Shaping a minibinder against a DUF559 domain

A site that sets exposed aromatic rings among charged side chains and open backbone groups poses a mixed chemical problem. A binder must cover the nonpolar surfaces without leaving the polar groups stripped of water and short of partners. Here the site belongs to a DUF559 domain-containing protein from Branchiibius sp. NY16-3462-2, and the binder is an 86-residue miniprotein.

Target sequence: MGEAGIAVVAQFVVPGTARWTRDGKGYRTDFRVVGTRVLVEFDGATKYDEPGALWREKLREDRIRSLGWIVVRLTWSDLFHGRAAAKVRAALAMAS

Starting binder: QRRRPGGSFWELLSPAQRARIRRILRERSPGLSREEIERRLERLSQMPPKRFIAIALRVEAAQPPDGTEDERLFRVLERADEVLAQ

Structure prediction before any mutation:
């Protein structure tokens, strides 16, 4: 039987990112795996049709990674084919 | 302007994924009436996408890695419905 699950904190604000946000609140991520540097972001079928939206997201991700975080992006395919936990575990192995 | 982009979980799915979910619920819930299956679909159709993702991660990580992909997805759907019914 696997562990009681991957323990996550929802809506985790990455420390040290306040200065990069307009409101000073820092970059909020979908989840952090508790006790680790692994963040989980859902990359659904969200459109980036605003001018500069894709560039801003790439910049945000680069900044988060520059602070030592590992970012795992999950898609609907990952969820519907049961690959989500395996992807997170692979990232956890890399962080160790 | 506080509405979720793209709406509910259901609105973000392709027609093929919606059809798959309906088929899975029908096939793996033989004791449920047609009315109860539709009620489950209605509740699931209103779930925020990130809430579904959190449930999916918890369910997948807590289950043994056996069963078909449909069986594993059914367990996620079942847990999501249980949460919404509370």
């Amino acid at each position: 039987m696997g562990e009681a699950g991957i323990a996550v904190v929802a809506q985790f604000v990455v420390p040290g990112t306040a200065r990069w946000t307009r409101d000073g609140k820092g970059y909020r991520t979908d989840f952090r795996v508790v006790g680790t540097r692994v963040l989980v972001e859902f990359d659904g079928a969200t459109k980036y049709d605003e001018p500069g939206a894709l560039w801003r997201e790439k910049l945000r991700e680069d900044r988060i990674r520059s602070l030592g975080w590992i970012v795992v992006r999950l898609t609907w395919s990952d969820l519907f084919h049961g690959r989500a936990a395996a992807k997170v575990r692979a990232a956890l192995a890399m962080a160790s | 302007q506080r509405r979720r982009p793209g709406g509910s979980f259901w609105e973000l799915l392709s027609p093929a994924q919606r059809a798959r979910i309906r088929r899975i619920l029908r096939e793996r819930s033989p004791g449920l009436s047609r009315e109860e299956i539709e009620r489950r679909l209605e509740r699931l159709s209103q779930m925020p996408p990130k809430r579904f993702i959190a449930i999916a991660l918890r369910v997948e990580a807590a289950q043994p890695p056996d069963g078909t992909e449909d069986e594993r997805l059914f367990r996620v759907l079942e847990r999501a419905d249980e949460v919404l019914a509370q």

All structures and binding changes described here come from computation, not from laboratory measurement.

At the start, the binder's third helix runs across target Phe31, Phe42, Leu74 and Ala84, while its N-terminal loop and its first and fourth helices help cover target Trp76 and Phe80. Each round makes substitutions in the parent, the best binder so far.

Round 1 makes F52I and L73M. Binder Phe52, in the third helix, lies against target Trp76 and Phe80, and binder Leu73, in the fourth, meets the same Phe80. In silico, affinity declines relative to the parent. Met73 keeps its contact, but Ile52 only grazes target Trp76, suggesting that the smaller, branched side chain cannot span the two rings.

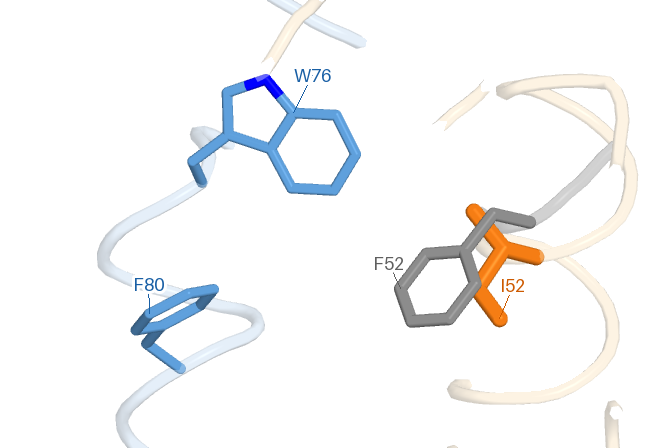
F52I beside target Trp76 and Phe80, with the old side chain gray, the new one orange and target residues blue. These views use one predicted model apiece and draw its polar contacts as dashes; the text follows the consensus of the predictions, so the two can differ.

Round 2 makes E60D and E69R. Binder Glu60, in the third helix, hydrogen-bonds to the backbone of target Ala84 and Ala85, and binder Glu69, in the fourth, to target His81. Introduced into the parent, the pair produces a predicted loss in binding. Both new residues stay in contact but give up those hydrogen bonds, so either could be responsible.

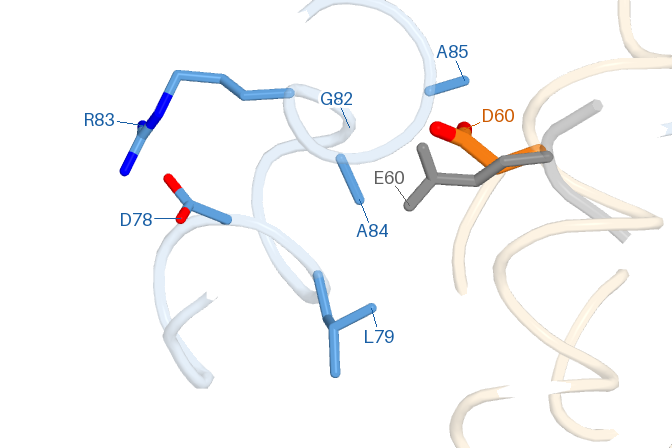
E60D beside target Gly82, Arg83, Ala84 and Ala85.

Round 3 makes L12F and A56R. Binder Leu12, in the N-terminal loop, rests on target Trp76, while binder Ala56 scarcely reaches target Leu79. In the model, these substitutions severely impair binding. Arg56 bonds to the backbone of target Leu79, but binder Phe9 and Phe52 leave target Phe80. The added bulk may pry neighboring contacts apart.

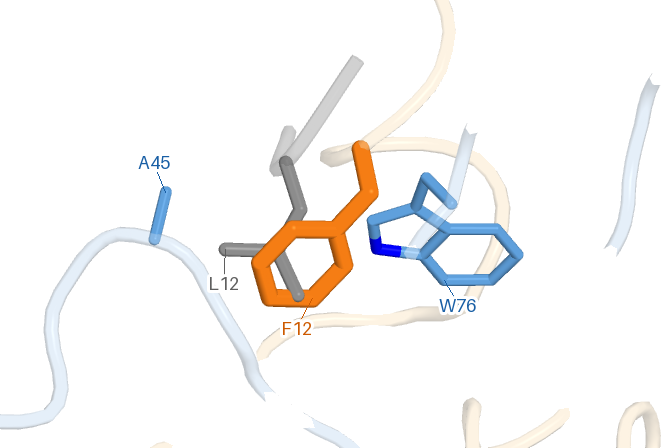
L12F beside target Ala45 and Trp76.

Round 4 makes F9Y and A61I. Binder Phe9, in the loop, touches target Trp76 and Phe80, and binder Ala61, in the third helix, sits against target Gly5 and Ile6. The predicted outlook for binding is negative. Ile61 reaches target Val88, but binder Leu57 and Glu60 lose interactions with target Ala84, perhaps because the larger residue displaces the helix.

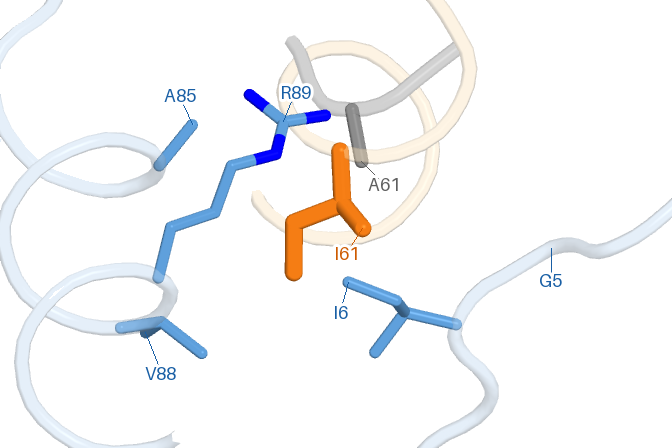
A61I beside target Gly5, Ile6, Val88 and Arg89.

Round 5 combines P49A, at a third-helix proline that touches target Trp76, with E60D at the backbone-binding glutamate. Computed affinity is on par with the parent, which is retained. Ala49 still meets the tryptophan, and Asp60 this time bonds to the backbone of target Ala85. Aspartate thus seems tolerable, which casts suspicion on E69R in round 2.

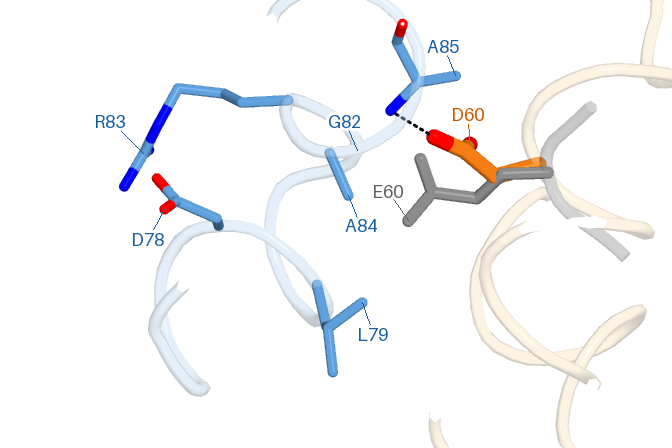
E60D with target Gly82, Ala84 and Ala85.

Round 6 makes L12Y, L57N and E60D. Binder Leu57, in the third helix, lies against target Leu74 and Ala84; the other two positions meet target Trp76 and the backbone around Ala84. The combination produces a large predicted loss in binding. The model cannot place the binder reliably, so contacts offer no explanation, although a polar amide would plausibly suit leucine's nonpolar seat poorly.

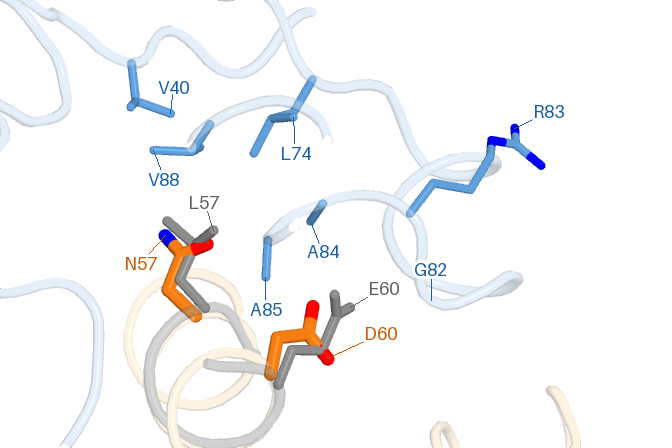
E60D and L57N laid onto the parent's pose, near target Leu74, Ala84 and Ala85.

Round 7 makes L12F, I53Y and L57E. It replaces the same two leucines along with binder Ile53, which contacts target Phe31 and Phe42. These substitutions greatly impair modelled binding. Again no dependable pose emerges. Burying a charge at position 57 and crowding positions 12 and 53 are all possible causes.

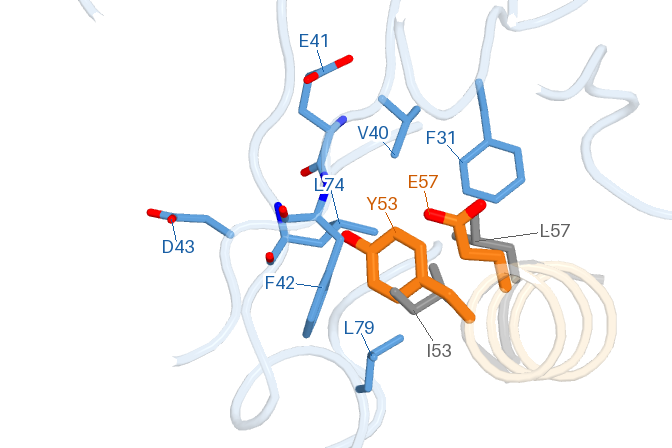
I53Y and L57E laid onto the parent's pose, near target Phe31, Phe42 and Leu74.

Round 8 makes Q1S, L12Q and R20Q. In the binder, Gln1 has no lasting contact, Leu12 rests on target Trp76, and first-helix Arg20 bonds to the backbone of target Phe80. The predicted outlook is positive, and this variant becomes the parent. Gln12 both lies against the tryptophan and hydrogen-bonds to it, Gln20 trades its backbone bond for simple contact, and Ser1 stays free. An indole has a polar NH as well as a greasy face, so glutamine may suit it well, though no substitution is tested alone.

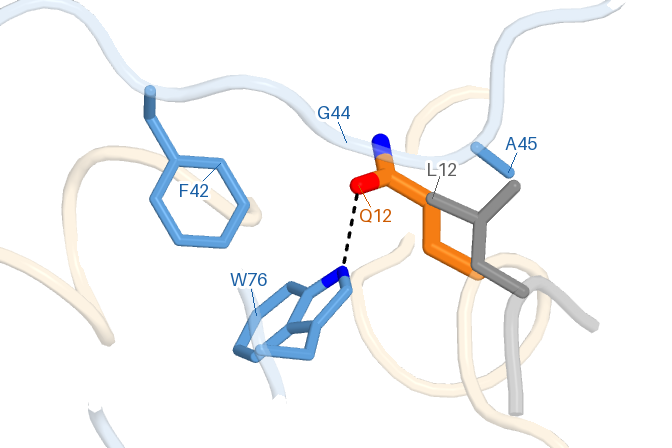
L12Q beside target Phe42, Gly44, Ala45 and Trp76.

Round 9 makes K50Y and E60W. Binder Lys50, in the third helix, forms a salt bridge with target Asp30, and binder Glu60 holds the backbone of target Ala84 and Ala85. In silico, affinity falls far below the parent's. Tyr50 touches target Phe31 and Trp60 turns to target Leu79, with the polar interactions gone. A carboxylate suits the exposed NH groups at the start of a helix, and tryptophan probably cannot fill that role.

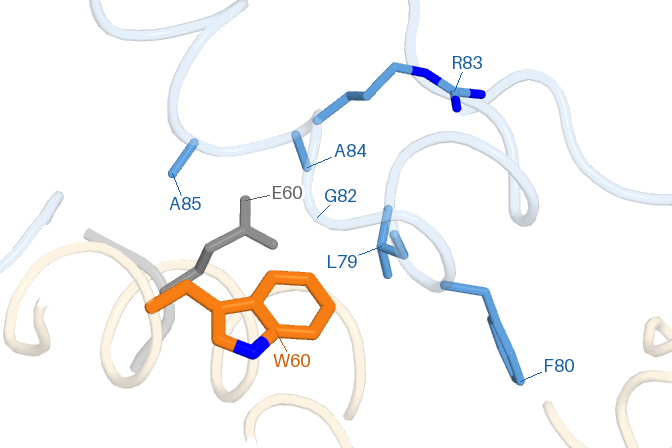
E60W beside target Leu79, Gly82, Ala84 and Ala85.

Round 10 makes R3L and K50Q. Binder Arg3, in the loop, has no settled partner, while binder Lys50 meets target Asp30 and Phe31. The pair produces a predicted gain in binding and is carried forward. Leu3 settles onto target Asp30, Phe31 and Phe42, Gln50 meets target Ala10 and Phe31, and binder Arg2 gains a salt bridge to target Glu57. Leucine appears to fasten a loose segment to the aromatic patch, which may outweigh the lost lysine salt bridge.

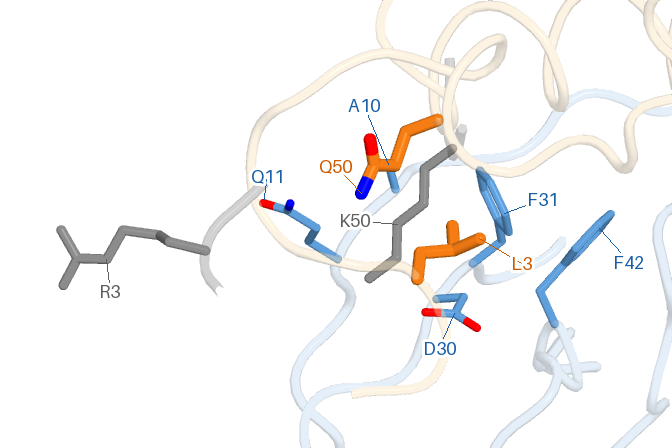
K50Q and R3L beside target Ala10, Asp30, Phe31 and Phe42.

Round 11 makes A61G and E69A. Binder Ala61 contacts target Gly5 and Ile6, and binder Glu69 contacts target Phe80 and His81. The substitutions have essentially no effect on modelled binding and are not kept. Gly61 retains a backbone bond to target Arg89, while Ala69 touches the histidine without hydrogen-bonding. New contacts from binder Leu57 to target Ile6 and Val8 may compensate.

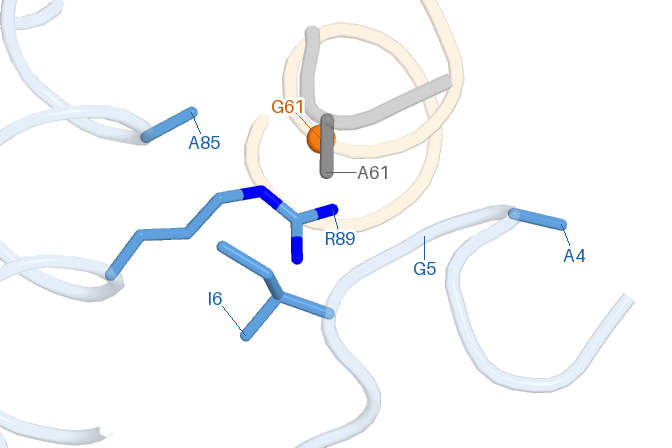
A61G beside target Gly5, Ile6 and Arg89.

Round 12 pairs the same A61G with S29G, at a binder loop serine that has no stable target contact. The predicted outlook is negative. Gly61 behaves as before, while binder Arg2 slips off target Phe42. The contacts do not clearly explain the decline; glycine at position 29 may loosen the binder's fold.

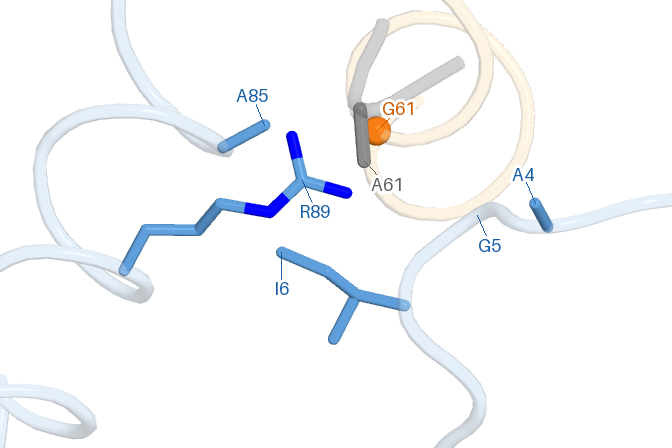
A61G with target Ala4, Gly5, Ile6 and Arg89.

Round 13 makes F9A and L73Y. Binder Phe9 covers target Trp76, and binder Leu73 adjoins target Phe80. Computed affinity drops steeply. Tyr73 adds contact with target Leu79, but Ala9 hardly reaches the tryptophan, binder Gln12 loses its hydrogen bond, and binder Leu3 leaves target Phe31. The ring at position 9 may organize the whole loop, although the tyrosine could also do harm.

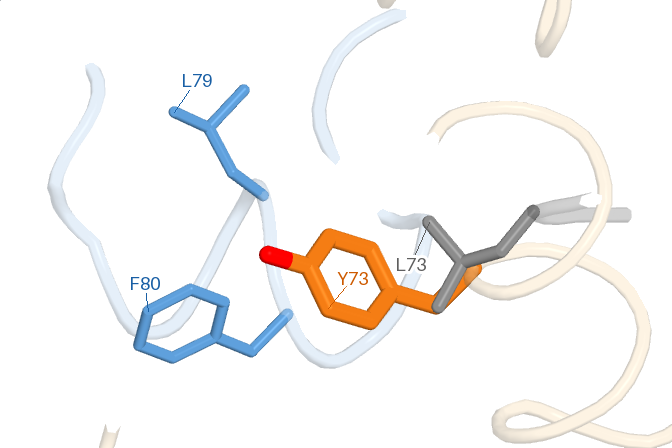
L73Y beside target Leu79 and Phe80.

Round 14 makes L3E, P49I and A54F. Binder Leu3 covers target Asp30, Phe31 and Phe42, binder Pro49 meets target Trp76, and binder Ala54 brushes target Val8. Together they produce a large predicted loss in binding. Ile49 and Phe54 add nonpolar contacts, yet Glu3 finds no partner. A carboxylate probably fits badly beside an aspartate and two phenyl rings, and the bulkier helix may also displace the loop.

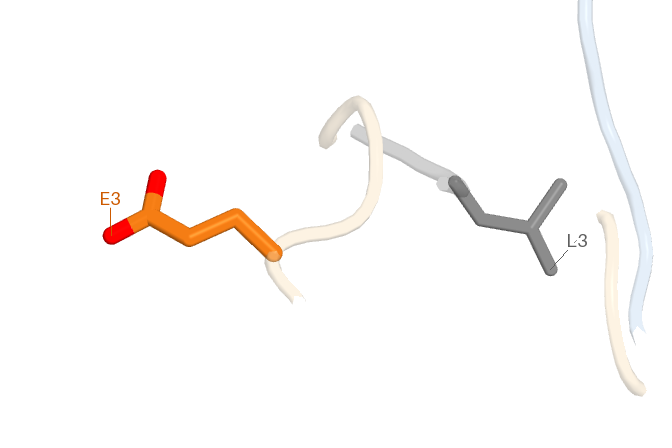
L3E, with the parent laid onto the new pose and no target residue near enough to draw.

Round 15 makes R2V, L3V and Q12L. Binder Arg2 forms salt bridges with target Glu41 and Glu57, binder Leu3 covers the aromatic patch, and binder Gln12 bonds to target Trp76. These substitutions impair predicted binding. Val2 reaches only target Thr46, Val3 keeps only target Phe42, and Leu12 touches the tryptophan without a hydrogen bond. Lost reach and lost polar pairing may both contribute.

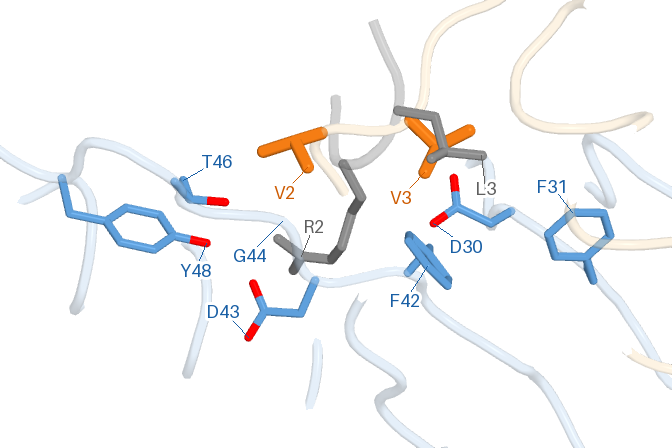
R2V and L3V near target Asp30, Phe31, Phe42 and Thr46.

Round 16 makes I21T and A61G. Binder Ile21, in the first helix, contacts target Phe80, and binder Ala61 adjoins target Gly5 and Ile6. The predicted outlook is neutral, and the parent stays. Thr21 largely withdraws from the ring, while binder Leu57 again gains target Ile6 and Val8. Position 21 may be peripheral, or its loss may be offset.

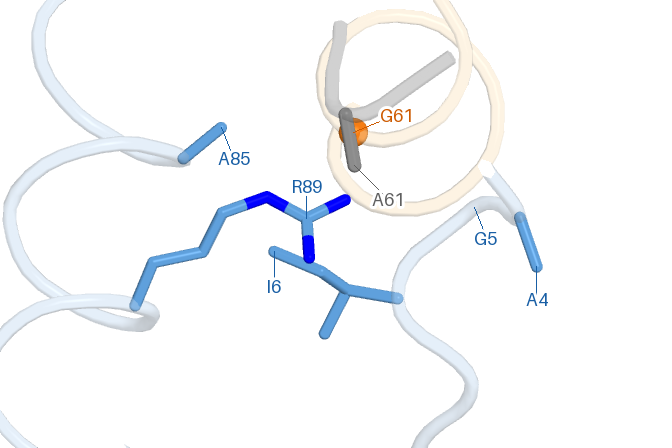
A61G near target Gly5, Ile6, Ala85 and Arg89.

Round 17 makes L3R and F52Y, replacing the leucine on the aromatic patch and a phenylalanine against target Trp76. In silico, affinity declines. The pose shifts, Arg3 only skims target Asp30 and Glu41, and Tyr52 moves to target Leu79. Binder Arg2 also loses its bridge to target Glu57. This fits an anchoring role for Leu3, though F52Y may share the blame.

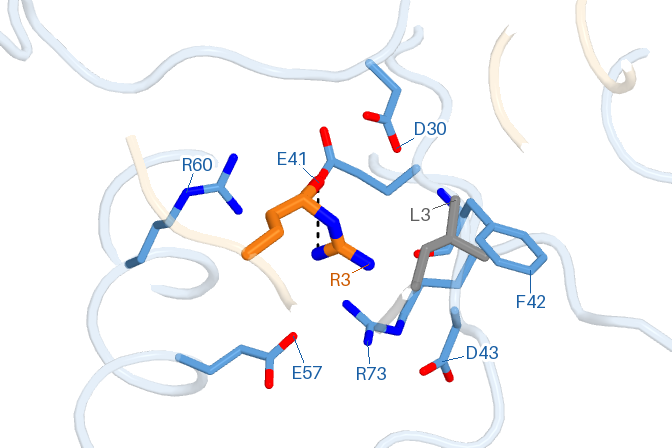
L3R, with the parent laid onto the new pose, near target Asp30, Glu41 and Phe42.

Round 18 makes P49A and E69A, trimming residues that touch target Trp76 and target Phe80 and His81, respectively. The pair produces no net change in predicted binding and is not adopted. Ala49 makes only glancing contact and Ala69 loses the histidine bond, while binder Gln50 gains a hydrogen bond to target Gln11. As in rounds 5 and 11, neither original side chain seems essential.

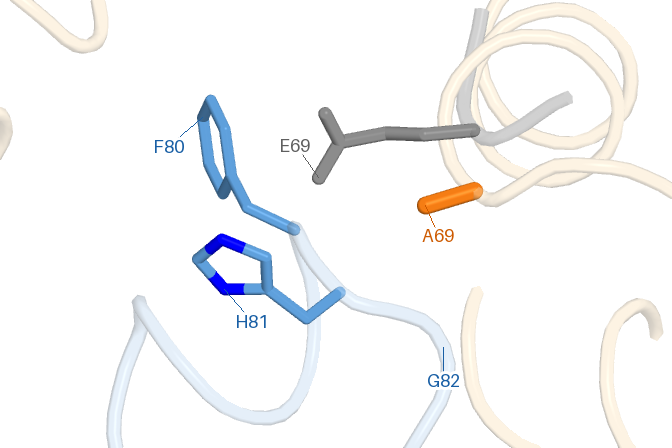
E69A beside target Phe80, His81 and Gly82.

The best design is the one from round 10, carrying Q1S, R3L, L12Q, R20Q and K50Q. It is predicted to bind far better than the start, and its interface is modelled with confidence.

Final binder: SRLRPGGSFWEQLSPAQRAQIRRILRERSPGLSREEIERRLERLSQMPPQRFIAIALRVEAAQPPDGTEDERLFRVLERADEVLAQ

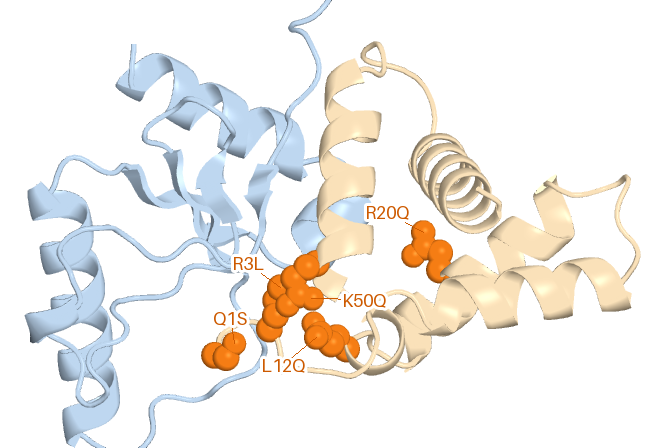
The final complex, with the target pale blue, the binder pale orange and side chains that differ from the start as orange spheres.

Against this target, the predictions favor nonpolar side chains of the right size, bordered by well-placed polar groups. Binder Leu3 and Ile53 cover target Phe31 and Phe42, and binder Leu57 sits against target Ala84. Around target Trp76, they favor phenylalanines at binder positions 9 and 52 and a hydrogen-bonding glutamine at 12. They also favor a carboxylate at position 60 for the backbone of target Ala84 and Ala85, and arginine at 2 for target Glu41 and Glu57. Position 61 does best small, and positions 49 and 69 accept alanine.

Because substitutions always come in groups, these preferences remain inferences. The predictions argue against charge at position 3, polar residues at 57, aromatic rings at 12 or 60, and removing the ring at 9. They also disfavor extra bulk along the third helix, where new contacts repeatedly come at the expense of existing ones.